The starting design was a 67-residue minibinder against an acyl-CoA hydrolase from Bacillales. All structures and effects on binding described here were computed, and none has been tested experimentally.

Target sequence: MRTIQAHLILPPDTNHHGTIFGGKVLAYIDEVAAITSMKYSGGNTVTVSIDSVDFLSPARVGDILELEGTVVYTGKTSLTVFVRVTAFQVETGESTLTTESFVTMVAVDEGGKPREVPQIVIETEEQRLLYEQVKLRRELKGK

Starting design: REYGRHRVRLTADPLGLRRAEVDGRVVIDRAAEPGLTNEEAIRKAVAALNRAPGADVTVEHLRAIFQ

The binder's first strand and the loop before it paired with the target strand running from Val48 to Phe55. A second binder loop, Ala55 to Val57, lay against target Phe21, Gly22 and Gly23, while binder His61 and Ile65, in the second helix, rested along a target helix.

## Variant 1

Changing arginine 7 to glutamine, alanine 12 to phenylalanine and aspartate 56 to leucine was predicted to be harmful. Binder Phe12 added packing on target Thr47 and Ile50, but Gln7 lost the hydrogen bond to target Ser52. Leu56 kept its backbone bonds while giving up target Asn15 and Phe21. These losses may have outweighed the added nonpolar surface.

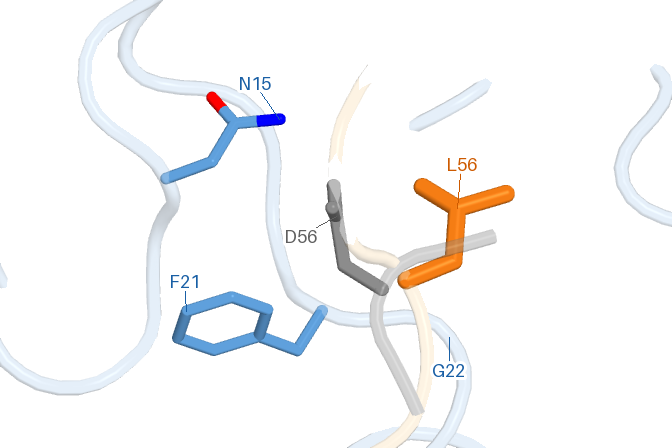
Aspartate 56 to leucine near target Asn15, Phe21 and Gly22, with the old side chain gray, the new one orange and target residues blue. Only one of the repeated predictions is pictured each time, with dashes for its possible hydrogen bonds; the text goes by what most predictions agree on, which may be fewer bonds.

## Variant 2

Arginine 7 to lysine, arginine 9 to glutamate and leucine 10 to valine were together expected to reduce affinity. Binder Lys7 traded target Ser52 for a salt bridge with Asp54. Glu9 paired with target Lys141 but put a negative charge beside Asp51, formerly a salt-bridge partner. The shorter Val10 packed on target Ile50 and no longer reached Leu26.

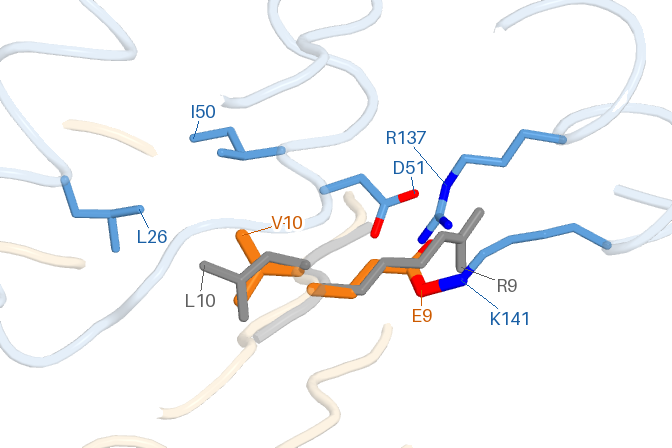
Arginine 9 to glutamate and leucine 10 to valine, with target Leu26, Ile50, Asp51 and Lys141.

## Variant 3

With arginine 7 to methionine, arginine 9 to histidine and histidine 61 to alanine, the design was expected to be a weaker binder. Binder Met7 lost the bond to target Ser52, His9 replaced the salt bridge to target Asp51 with a hydrogen bond, and Ala61 fell short of target Phe21. Any of these could have contributed.

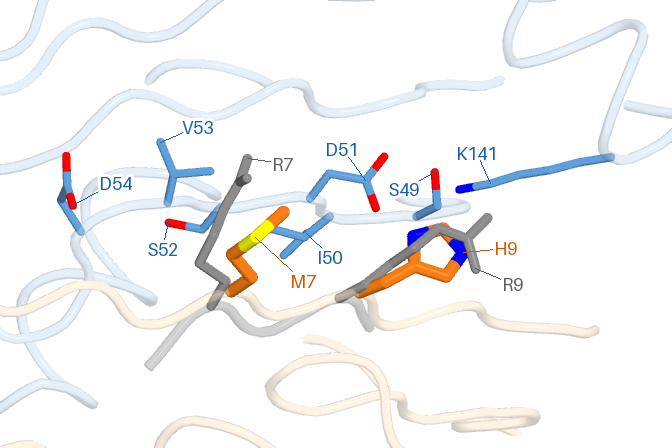
Arginine 9 to histidine and arginine 7 to methionine, along target Ser49 to Asp54.

## Variant 4

Tyrosine 3 to tryptophan was predicted to be harmless, with no clear benefit. The larger ring packed on target Phe55 and Pro58, where tyrosine had only grazed Leu56. Binder Arg5 and Ala55 lost packing, perhaps cancelling the gain. The starting sequence remained the working design.

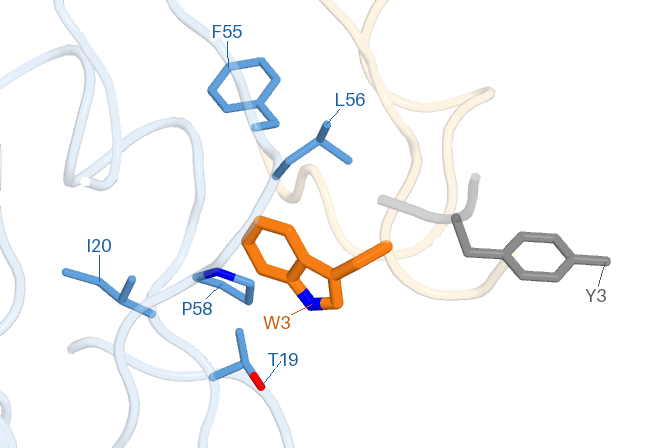
Tyrosine 3 to tryptophan near target Phe55 and Pro58, with the old binder laid onto the new pose.

## Variant 5

Isoleucine 65 to glutamine was strongly disfavored by the calculation. Glutamine still lay on target Leu26 and Asp30, but a polar amide probably suited the leucine surface poorly. The strand also suffered: binder Val8 lost its backbone bond to target Val53, and binder Arg9 its salt bridge to target Asp51.

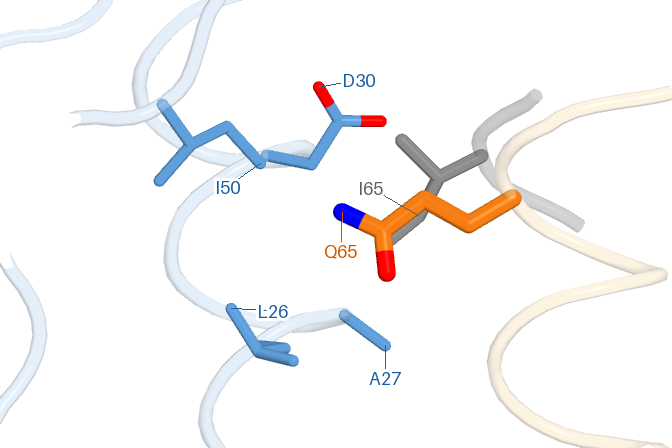
Isoleucine 65 to glutamine, with target Leu26, Ala27, Asp30 and Ile50.

## Variant 6

Histidine 6 to glutamate, aspartate 56 to isoleucine and valine 57 to leucine made the design less likely to bind, by the model. Binder Leu57 preserved valine's contacts, but Glu6 lost the backbone bond to target Phe55. Ile56 could not hydrogen-bond to target Asn15, and the loop's backbone bonds to target Gly22 disappeared, suggesting looser anchoring.

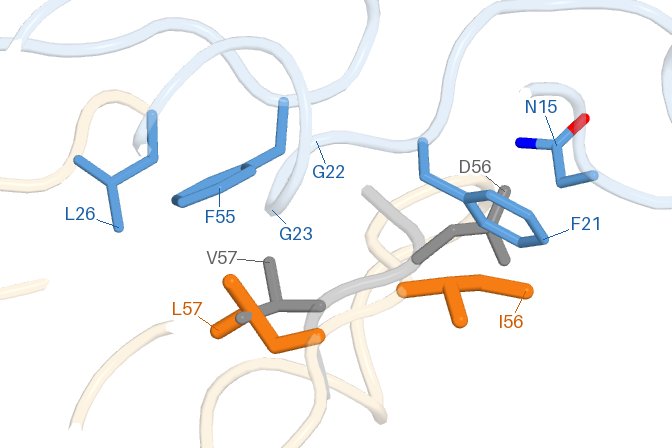
Aspartate 56 to isoleucine and valine 57 to leucine, with target Asn15, Phe21, Gly22 and Gly23.

## Variant 7

Threonine 11 to serine, arginine 43 to glutamate and alanine 55 to phenylalanine were expected to enhance affinity. Binder Ser11 packed on target Ser49, while position 43 stayed off the interface. Binder Phe55 gave up alanine's backbone bond and packing on target Phe55, but covered target Gly22 and Leu26. Glycine leaves room for a ring, making this a plausible, though unisolated, source of the gain. All three substitutions entered the working design.

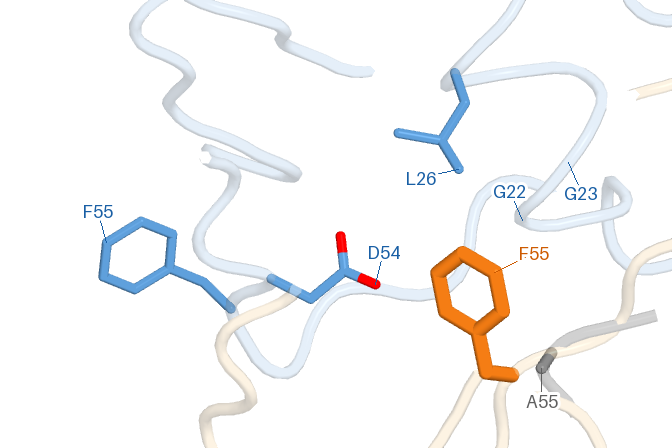
Alanine 55 to phenylalanine, with target Gly22, Gly23, Leu26 and Phe55.

## Variant 8

The calculation favored histidine 6 to lysine, isoleucine 28 to phenylalanine and histidine 61 to glutamate, and all three were carried forward. Their own contacts did not explain why. Binder Lys6 lost a backbone bond to target Asp54, Phe28 made no lasting contact, and Glu61 kept target Gly23 but lost Phe21. Elsewhere, binder Leu10 and Ile65 gained packing on target Leu26 and Thr47, respectively.

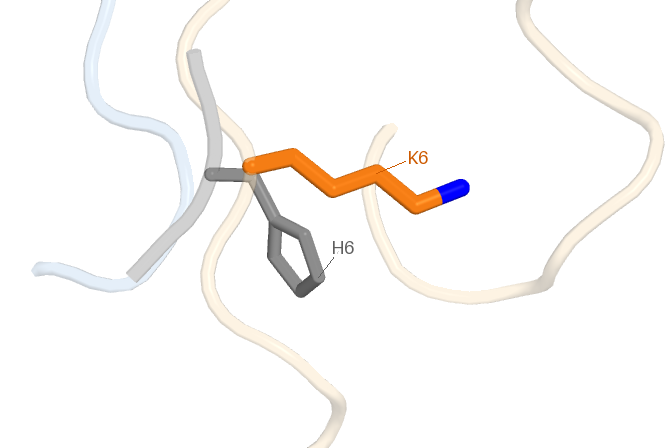
Histidine 6 to lysine, with the old binder laid onto the new pose and no target residue close enough to draw.

## Variant 9

Tyrosine 3 to phenylalanine, arginine 7 to glutamine and glutamate 61 to leucine were predicted to be harmful. Binder Phe3 had no stable contact, Gln7 bonded to target Asp54, and Leu61 packed on target Leu26 and Ala27 instead of Gly23. Binder Asp56 and Val57 also lost contacts with that glycine, which may have cost more than was gained.

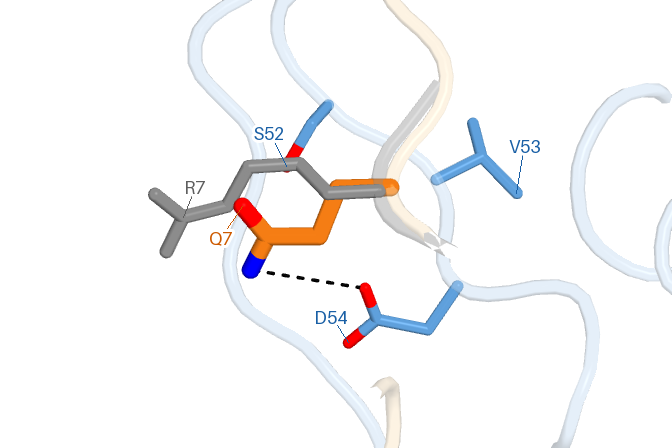
Arginine 7 to glutamine, with target Ser52, Val53 and Asp54.

## Variant 10

Valine 8 to leucine, arginine 9 to alanine and valine 57 to leucine gave what was expected to be a weaker binder. Binder Leu8 reached target Leu26 and formed a backbone bond with Ser52, while Leu57 stayed on target Gly23. Ala9 removed the salt bridge to target Asp51, a likely cost, and the second loop's contacts with the target glycines thinned.

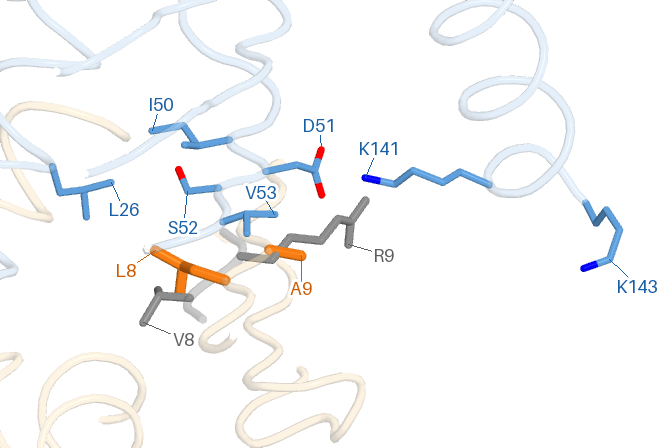
Valine 8 to leucine and arginine 9 to alanine, with target Leu26, Asp51 and Ser52.

## Variant 11

Arginine 5 to glutamine, arginine 7 to glutamine and phenylalanine 55 to proline were expected to reduce affinity sharply. Binder Gln7 gained hydrogen bonds to target Ser52 and Asp54, but Gln5 lost packing on target Leu56. Pro55 packed on target Gly22 and Phe55 yet lost the backbone bond to Gly22. Proline lacks an amide hydrogen and restricts the backbone, so it may have disturbed this loop.

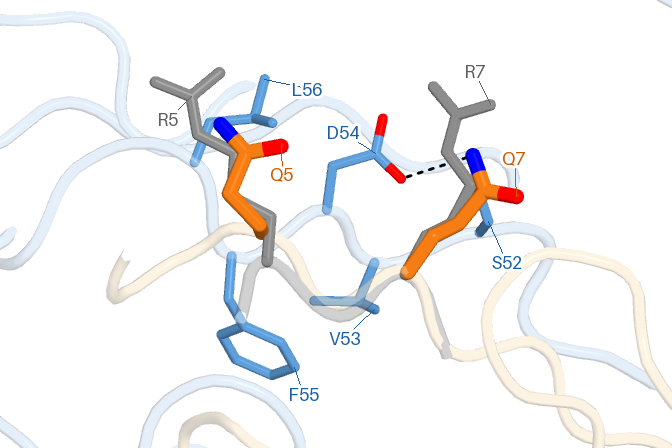
Arginine 7 to glutamine and arginine 5 to glutamine, along target Ser52 to Leu56.

## Variant 12

Threonine 37 to serine left predicted affinity essentially unchanged and was not kept. Neither residue made a stable target contact from this binder loop.

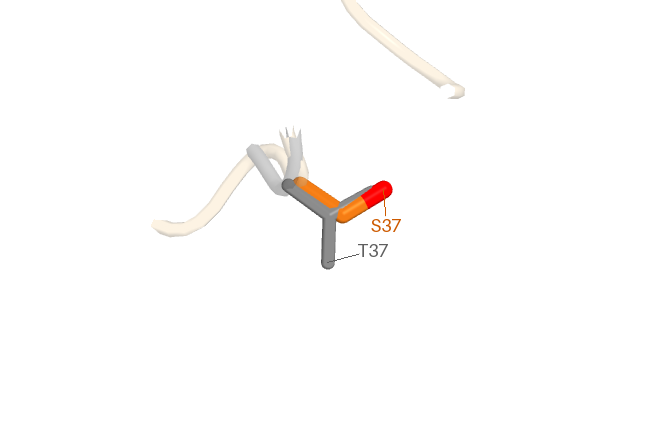
Threonine 37 to serine, with no target residue close enough to draw.

## Variant 13

Arginine 5 to phenylalanine made the design more likely to bind, by the model, and it joined the working design. Arginine had packed on target Leu56, whereas the new ring lay on target Phe55, a good aromatic partner. The pose also shifted, bringing binder Tyr3 onto target Thr19 and Pro58, with a hydrogen bond to the Ile20 backbone. The benefit probably reflected this reseating as well as the ring itself.

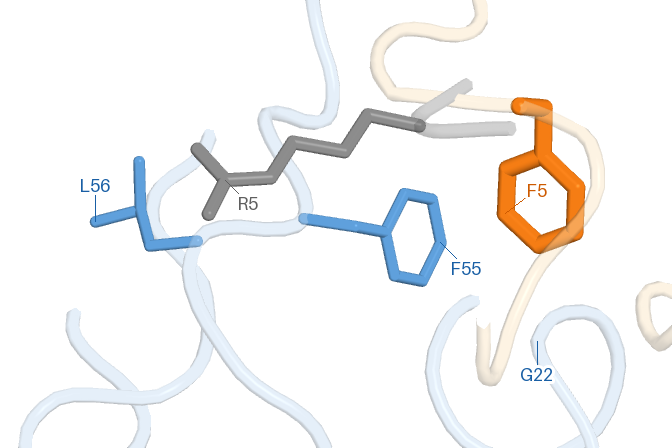
Arginine 5 to phenylalanine, with target Gly22, Phe55 and Leu56.

## Variant 14

Arginine 19 to glutamate, phenylalanine 55 to isoleucine and glutamate 61 to glutamine were disfavored by the calculation. Binder position 19 stayed off the interface. Ile55 kept its backbone bonds but lost the ring's packing on target Gly22, Gly23 and Leu26. Neutral Gln61 bonded to the target Gly23 backbone, giving up the salt bridge that glutamate made with target Lys24 in the new pose.

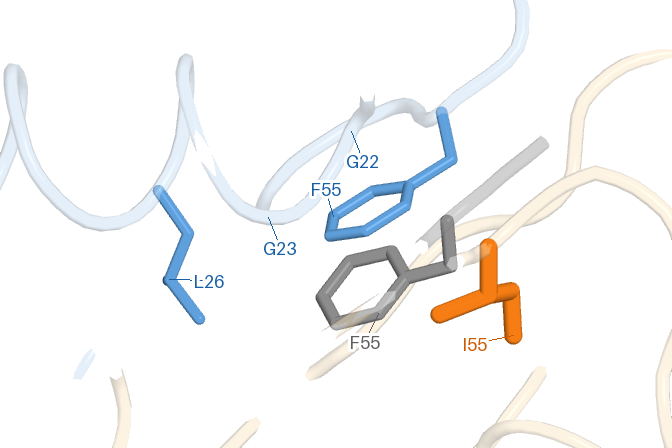
Phenylalanine 55 to isoleucine, with target Gly22, Gly23, Leu26 and Phe55.

## Variant 15

Glutamate 2 to aspartate, tyrosine 3 to arginine and serine 11 to valine were predicted to be harmful. Binder Glu2 had engaged target Thr19, Pro58 and Arg60; Asp2 held none of them, perhaps being too short. Arg3 exchanged tyrosine's packing and hydrogen bond for a salt bridge with target Asp54. Val11, like serine, scarcely met the target.

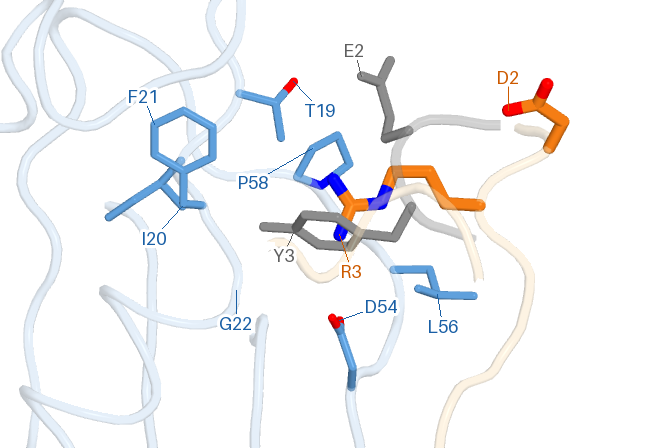
Tyrosine 3 to arginine and glutamate 2 to aspartate, with target Thr19, Ile20, Asp54 and Pro58.

## Variant 16

Glutamate 2 to asparagine, tyrosine 3 to phenylalanine and glutamate 61 to glutamine were expected to reduce affinity. Binder Asn2 and Phe3 both lost stable contact, and the salt bridges to target Arg60 and Lys24 vanished. Glutamate's charge and tyrosine's hydroxyl may both have helped hold the N-terminus in place.

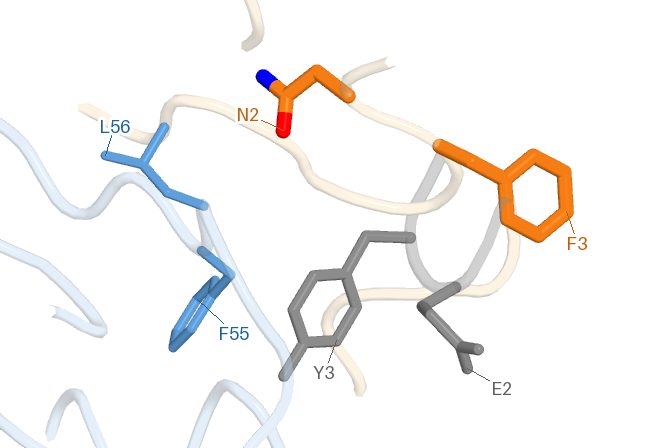
Tyrosine 3 to phenylalanine and glutamate 2 to asparagine near target Phe55 and Leu56, with the old binder laid onto the new pose.

## Final design and target preferences

Variant 13 was the best overall, combining its substitution with those of variants 7 and 8. It was expected to be a much stronger binder than the start, and its interface was modeled with confidence.

Final design: REYGFKRVRLSADPLGLRRAEVDGRVVFDRAAEPGLTNEEAIEKAVAALNRAPGFDVTVEELRAIFQ

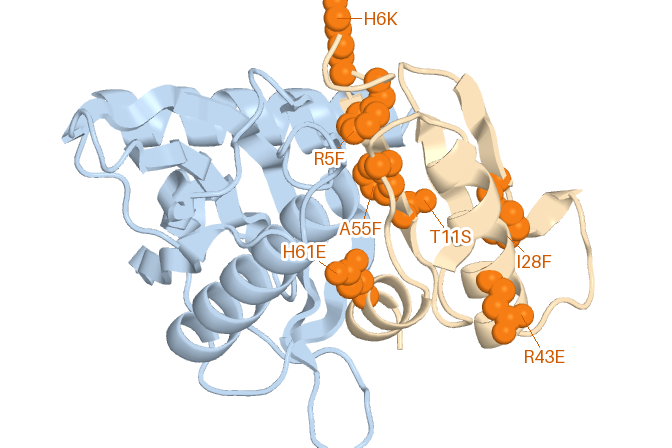
The final complex, with the target pale blue, the binder pale orange and side chains that differ from the start as orange spheres.

The predictions favored a binder that paired its backbone with target Val48 to Phe55 and kept a loop against target Gly22 and Gly23. Nonpolar packing came from binder Phe5 and Val8 on target Phe55, and from binder Leu10, Phe55 and Ile65 around target Leu26. Charges were complementary, with binder Arg7 and Arg9 facing target Asp54 and Asp51, and binder Glu2 and Glu61 facing target Arg60 and Lys24. In the final pose, binder Tyr3 supplied both ring packing and a hydrogen bond.

Single substitutions gave the firmest guidance, favoring phenylalanine at binder position 5 and arguing strongly against glutamine in place of Ile65. Combined substitutions suggested, less certainly, avoiding proline or isoleucine at binder position 55, nonpolar replacements for Asp56, shorter side chains at position 2, and loss of the paired charges.